Researcher: The binder covers an exposed strand, its flanking loops and a nearby helix on a putative 3-methyladenine DNA glycosylase from Bryobacterales, possibly just one domain of it.

The target is: MILPRAFYARPTVEVARGLLGKRLTMNGRGGRILEVEAYLPCGDEAAHAWRGRTPRTEVLFGPPGHAYVFLNYGMHYCLNVVAEPEGIPGCVLIRAVEGAGDGPGKLTRALGITLEHYGADLTKGPLKIHAAPEVSAMEVTPRIGIRRSALLPLRFRVAL

The starting minibinder, 81 residues long, is: QSERPLMKMKAINKKTGEEHEAGIRLFGKTLWLSVKLGKSTLLLDPDDPNFKTPKLSLVYDKKKGEFILKFKGMTLEVKKQ

Predicted complex (target, then binder):
Amino acid sequence: MILPRAFYARPTVEVARGLLGKRLTMNGRGGRILEVEAYLPCGDEAAHAWRGRTPRTEVLFGPPGHAYVFLNYGMHYCLNVVAEPEGIPGCVLIRAVEGAGDGPGKLTRALGITLEHYGADLTKGPLKIHAAPEVSAMEVTPRIGIRRSALLPLRFRVAL
Amino acid sequence: QSERPLMKMKAINKKTGEEHEAGIRLFGKTLWLSVKLGKSTLLLDPDDPNFKTPKLSLVYDKKKGEFILKFKGMTLEVKKQ
């Protein structure tokens, strides 16, 4: 079953934790989400929404369960899942997908995810996340590759 | 979610005697056993019956009132502080 809108309309950290072990697919290809990072709607200087609502970040302030895709350093697309009720700009970066890649750029390249999928509704269409039992063990660490708010424990990985 | 545990515990490496911070935390609607291992924190659902794998096991010892955790080659006794 596809994850419903209500799954995404929860606090960002709950969405991030809940996405572990769920199956991400693009046109039926994909695998289990193994690693994510949460970017909080407030108090998080590393979040794109920290500097406010712009044309680029507009989707973060819209309905949850939509894709926020951006091009990182002109080299790699990063896929984020919009979380929180509409108006609250939390999101979850997908960092690893089993069988598609260990790294945010690797997985988007393997699955053909590009800016074409910015704003895509994850409850409909070719990019979707399927329900699965919650993982029973996870590791929590600080996020990687960021300078601001770097100590927040917002990186979640499936344990083993 | 709370940054402090609902119940403070400690995890003691049976081989080395090294102590690690541990506790019970509420995260969403689920109680989690937490064990701090360096920069990472391991969160375990203590009621999941699937915690008997070669790499990860968690067993509750009713006689001692402790958990026995095996993870990445370590065996840890997790007890109330």

Modeller: All structures and binding effects here are computed, not measured. The binder's fourth strand pairs with the target's strand through backbone hydrogen bonds, Thr41 to target Val140 and Leu43 to target Met138.

Researcher: The first trial is F27L, L43K and L56F. Phe27 rests on target Arg17, Leu43 on target Met138 and Val140, and Leu56 on target Leu160. Up, down or flat for predicted binding?

Modeller: Far down, with no reliable pose. Lysine probably suits that hydrophobic patch poorly, though the other replacements may contribute.

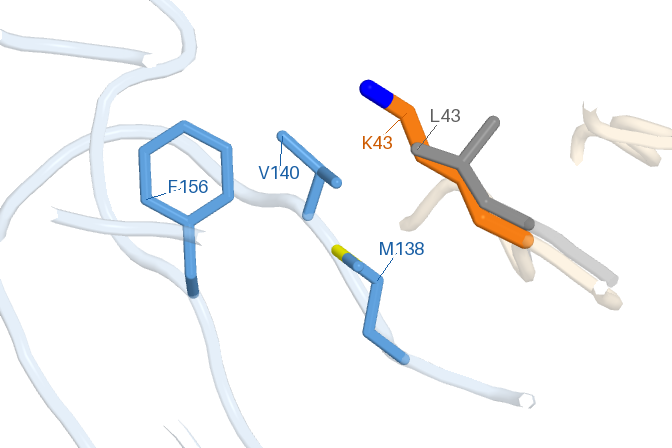
L43K overlaid on the earlier pose by target Met138, Val140 and Phe156, with old side chain gray, new orange and target blue. In every panel, a dashed line is a polar contact in that particular model; a bond that most other predictions lack is treated as absent in the text.

Researcher: T41V and L44Y alter the paired strand, where Thr41 bonds to target Val140 and Leu44 contacts target Ala137. Is the predicted effect positive, negative or null?

Modeller: Negative, and the pose becomes uncertain. Valine keeps the same backbone groups, so tyrosine's bulk is one suspect.

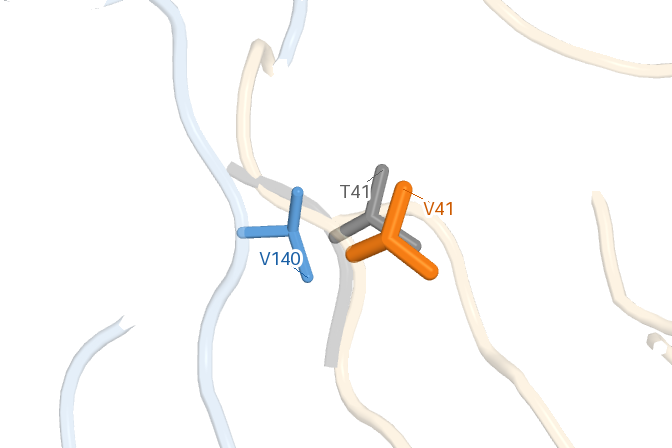
T41V overlaid on the earlier pose beside target Val140.

Researcher: Take G28R, T41I and K55F. Gly28 grazes target Glu14, Thr41 pairs with target Val140, and Lys55 touches target Leu160. How does modelled binding shift, if at all?

Modeller: It hardly shifts. Ile41 and Phe55 keep those contacts. Arg28 adds a salt bridge to target Glu134 and a hydrogen bond to target Val135's backbone, without evident net benefit. The starting binder remains the working design.

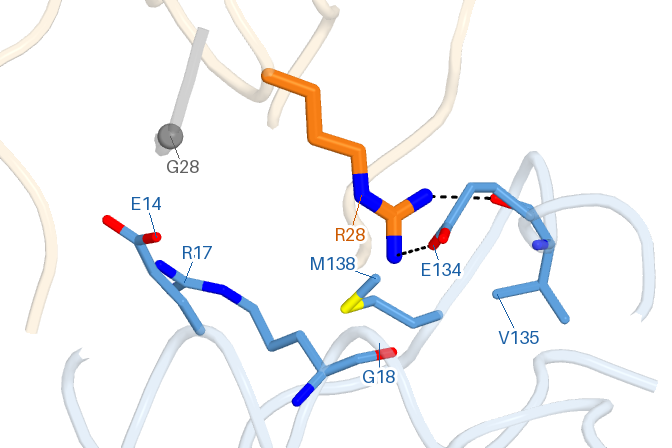
G28R near target Glu14, Glu134 and Val135.

Researcher: G28A changes that glycine too, alongside D48L, where Asp48 hydrogen-bonds to target Ser136. Is predicted binding up, down or flat?

Modeller: Up, and both carry forward. Ala28 settles against target Glu14 and Arg17, while Leu48 only brushes target Ser136. Binder Phe27 gains target Met138 and Phe156. Closer packing around the helix may outweigh the lost hydrogen bond.

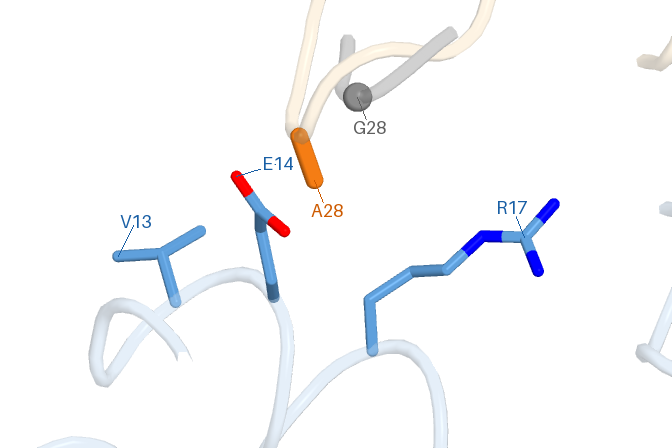
G28A beside target Val13, Glu14 and Arg17.

Researcher: L43P and L44F replace the leucines facing target Met138, Val140 and Ala137. Positive, negative or null for predicted affinity?

Modeller: Strongly negative, with no dependable pose. Proline lacks the backbone NH used in strand pairing, a likely cause, although Phe44 may also matter.

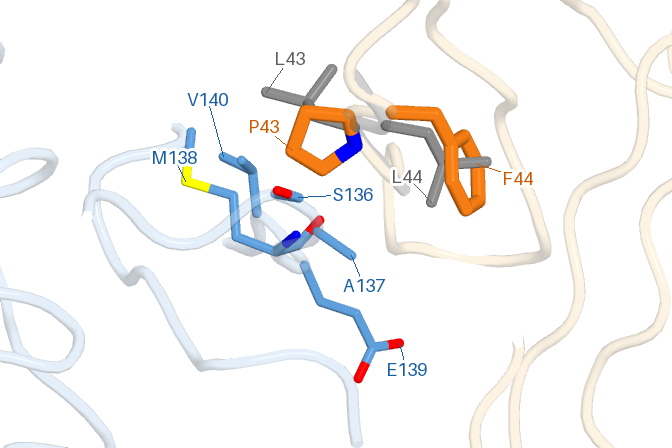
L43P and L44F overlaid on the earlier pose along target Ser136 to Val140.

Researcher: Next come T30Y, W32F, L42Y and K72I. Thr30 skims target Arg17, and Leu42 the target strand. Trp32 contacts target Arg17, Ser136 and Met138, and Lys72 forms a salt bridge with target Glu139. Does computed binding shift?

Modeller: Sharply downward, leaving the placement uncertain. Shrinking the tryptophan and removing the charge pair could both hurt.

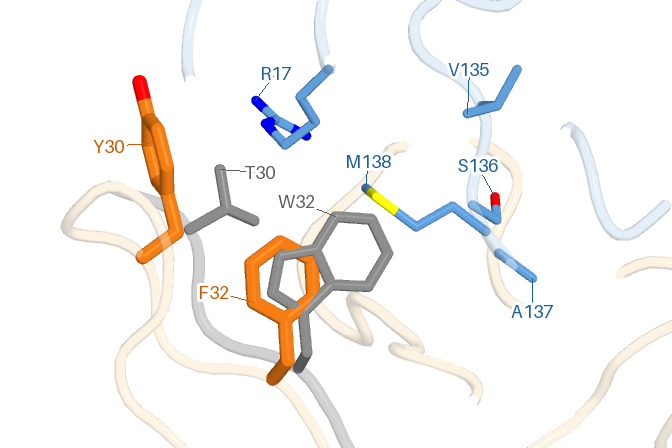
W32F and T30Y near target Arg17, Ser136 and Met138.

Researcher: With K39M and S40G, Lys39 lightly touches target Val140 to Pro142, and Ser40 hydrogen-bonds to target Glu139. Up, down or flat in the prediction?

Modeller: Up, so both join the working design. Met39 lies against target Pro142, while Gly40 gives up the hydrogen bond. The nonpolar contact may help, but neither replacement appears alone.

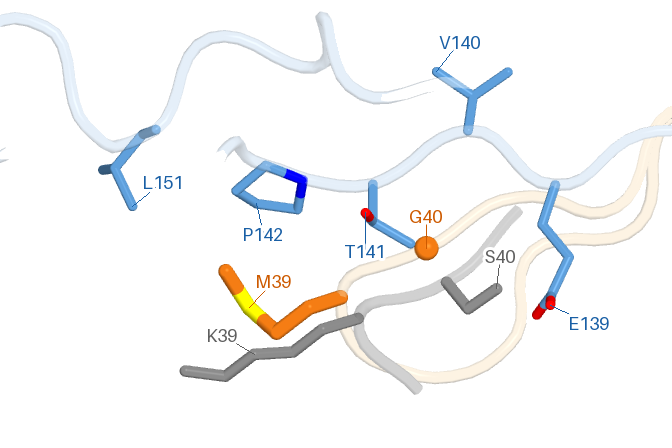
K39M and S40G near target Glu139 to Pro142.

Researcher: Consider A28M, L43R and L56A. Ala28 contacts target Glu14 and Arg17, Leu43 target Met138 and Val140, and Leu56 target Ala159 and Leu160. Is the expected effect positive, negative or null?

Modeller: Heavily negative, without a trustworthy pose. A charge again faces the hydrophobic patch, and alanine probably reaches less of the target's tail.

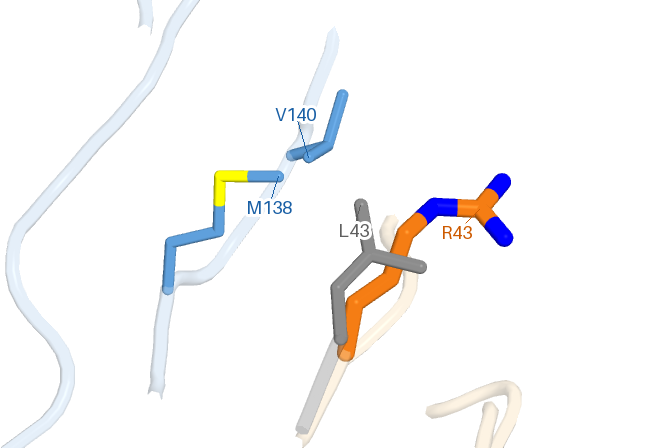
L43R by target Met138 and Val140.

Researcher: In M39Q and L42F, Met39 sits on target Pro142, while Leu42 grazes target Met138, Glu139 and Ala159. Which way does predicted binding shift, if any?

Modeller: Far downward. Gln39 loosens from target Pro142. Phe42 presses on target Glu139 and Ala159, but binder Phe71 loses that glutamate and other contacts rearrange. The larger ring may disturb its neighbours.

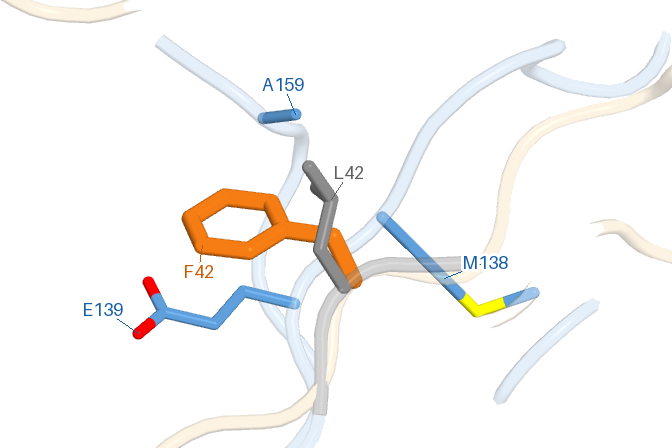
L42F beside target Met138, Glu139 and Ala159.

Researcher: Now A28V, M39F, D45N and L48F. Ala28 meets target Glu14 and Arg17, Met39 target Pro142, and both Asp45 and Leu48 target Ser136. Modelled binding: up, down or flat?

Modeller: Far down. Val28 and Asn45 preserve their contacts, but Phe39 only brushes the target and Phe48 loses steady contact. The rings may fit these loops poorly.

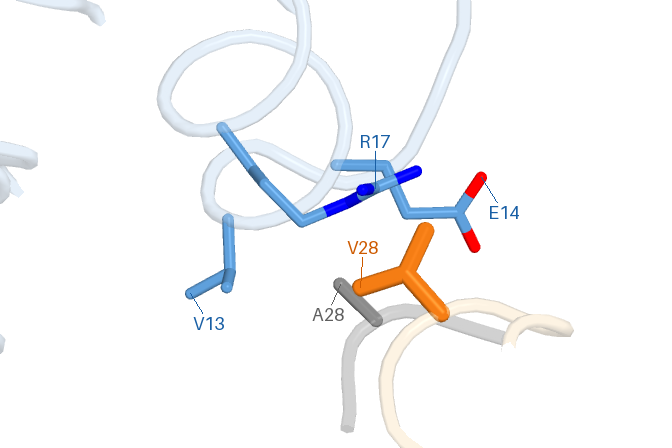
A28V beside target Val13, Glu14 and Arg17.

Researcher: A28R, G40S, D45N and P49A come together. Ala28 lies on target Glu14 and Arg17, Gly40 skims target Val140 and Thr141, Asp45 backbone-bonds to target Ser136, and Pro49 has no steady contact. Positive, negative or null, as predicted?

Modeller: Positive, and all four stay. Arg28 forms a salt bridge with target Glu14, despite nearby target Arg10, and Ser40 regains target Glu139. Asn45 keeps the backbone bond, and Ala49 stays clear. The polar contacts may help, though Arg28's earlier trial was flat.

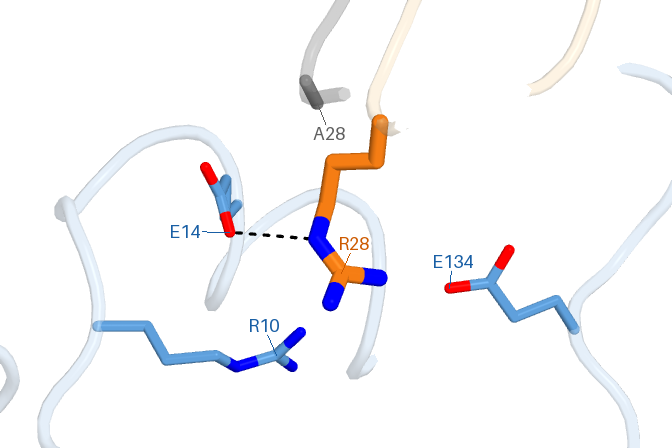
A28R near target Arg10, Glu14 and Glu134, with the old binder overlaid on the new pose.

Researcher: For P5L, K29D and M39K, only Met39 holds a steady contact, with target Pro142. How does expected binding shift, if at all?

Modeller: Upward, and all three are kept. Leu5 and Asp29 stay off the target and Lys39 only grazes it, so packing on target Pro142 looks dispensable. Binder Glu3 gains a salt bridge to target Arg17, suggesting an indirect benefit.

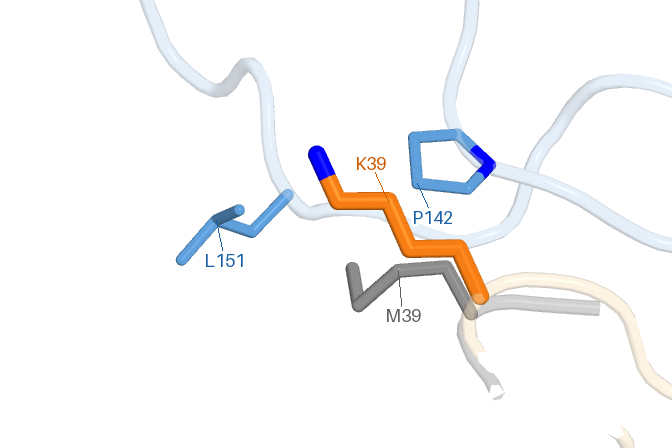
M39K near target Pro142 and Leu151.

Researcher: Then M7E, R28K, N45D and A49P. Met7 is off the interface, and Arg28 now bridges target Glu14 and Glu134. Asn45 bonds to target Ser136, which Ala49 brushes. Is computed binding up, down or flat?

Modeller: Down. Lys28 keeps target Glu14 but loses Glu134, perhaps because it lacks arginine's broad charged group. Asp45 retains the backbone bond, Glu7 and Pro49 make no steady contact, and binder Phe51 leaves target Ser136.

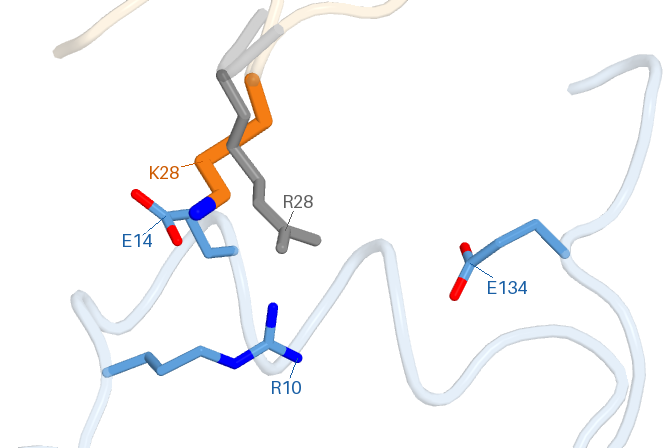
R28K near target Arg10, Glu14 and Glu134.

Researcher: Take F27H, L48K, A49H and K72Y. Phe27 covers target Val13, Glu14 and Arg17, Leu48 and Ala49 touch target Ser136, and Lys72 pairs with target Glu139. Is the modelled effect positive, negative or null?

Modeller: Very negative. His27 retains only target Arg17. Lys48 still reaches target Ser136, but His49 and Tyr72 hold nothing steadily. Reduced helix coverage and the missing salt bridge are plausible causes.

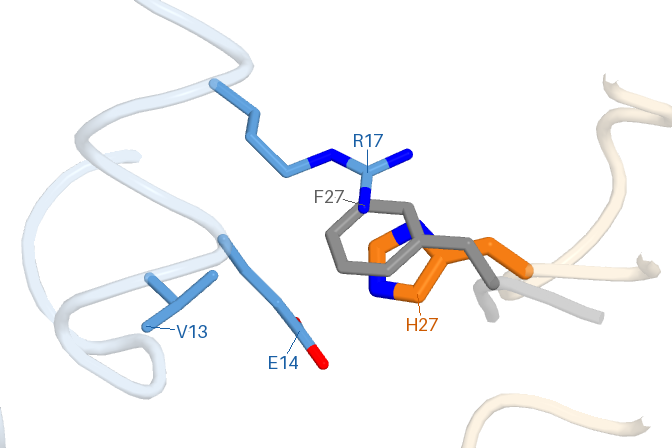
F27H beside target Val13, Glu14 and Arg17.

Researcher: What about L42I, L43Q, L44H and A49M? The leucines line target Ala137 to Val140, and Ala49 skims target Ser136. Does predicted binding shift?

Modeller: Steeply downward. Ile42 contacts target Glu139, His44 keeps target Ala137, and Met49 has no steady partner. Gln43 preserves the backbone pairing and hydrogen-bonds to target Arg17, but stops packing on target Met138. Binder Glu3 also loses its salt bridge. Polar bonding seems a poor exchange for hydrophobic cover here.

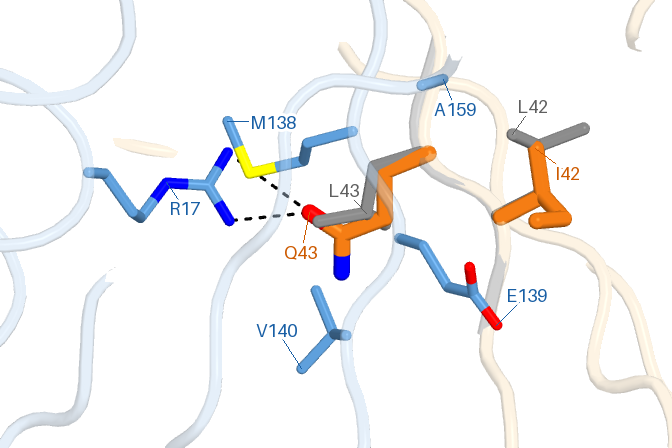
L43Q and L42I near target Arg17, Met138, Glu139 and Val140.

Researcher: Which design is best overall?

Modeller: The working design from trial twelve, predicted to bind far better than the start, with a confident interface. Its net replacements are P5L, G28R, K29D, D45N, D48L and P49A.

Its sequence is: QSERLLMKMKAINKKTGEEHEAGIRLFRDTLWLSVKLGKSTLLLNPDLANFKTPKLSLVYDKKKGEFILKFKGMTLEVKKQ

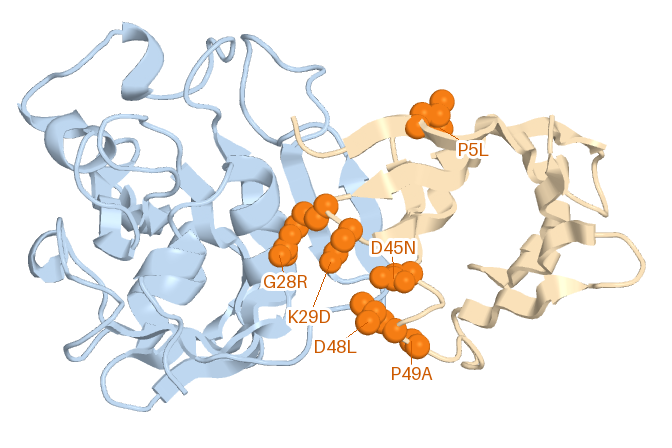
The final complex, target pale blue and binder pale orange, with side chains that differ from the start as orange spheres.

Researcher: What does this target want from a binder?

Modeller: The predictions favor backbone bonds from binder positions 41, 43 and 45 to target Val140, Met138 and Ser136. Nonpolar side chains surround them: Leu43 on target Met138 and Val140, Leu44 on target Ala137, Trp32 on target Ser136 and Met138, Leu56 on target Leu160, and Phe27 on the helix. Around that core, binder Arg28 pairs with target Glu14 and Glu134, binder Glu3 with target Arg17, and binder Ser40 and Lys72 with target Glu139.

They disfavor charged, polar or proline residues at binder position 43, rings at 42 or 44, and losing Phe27 or Lys72. Each of those comes with other replacements, so the individual lessons remain inferences.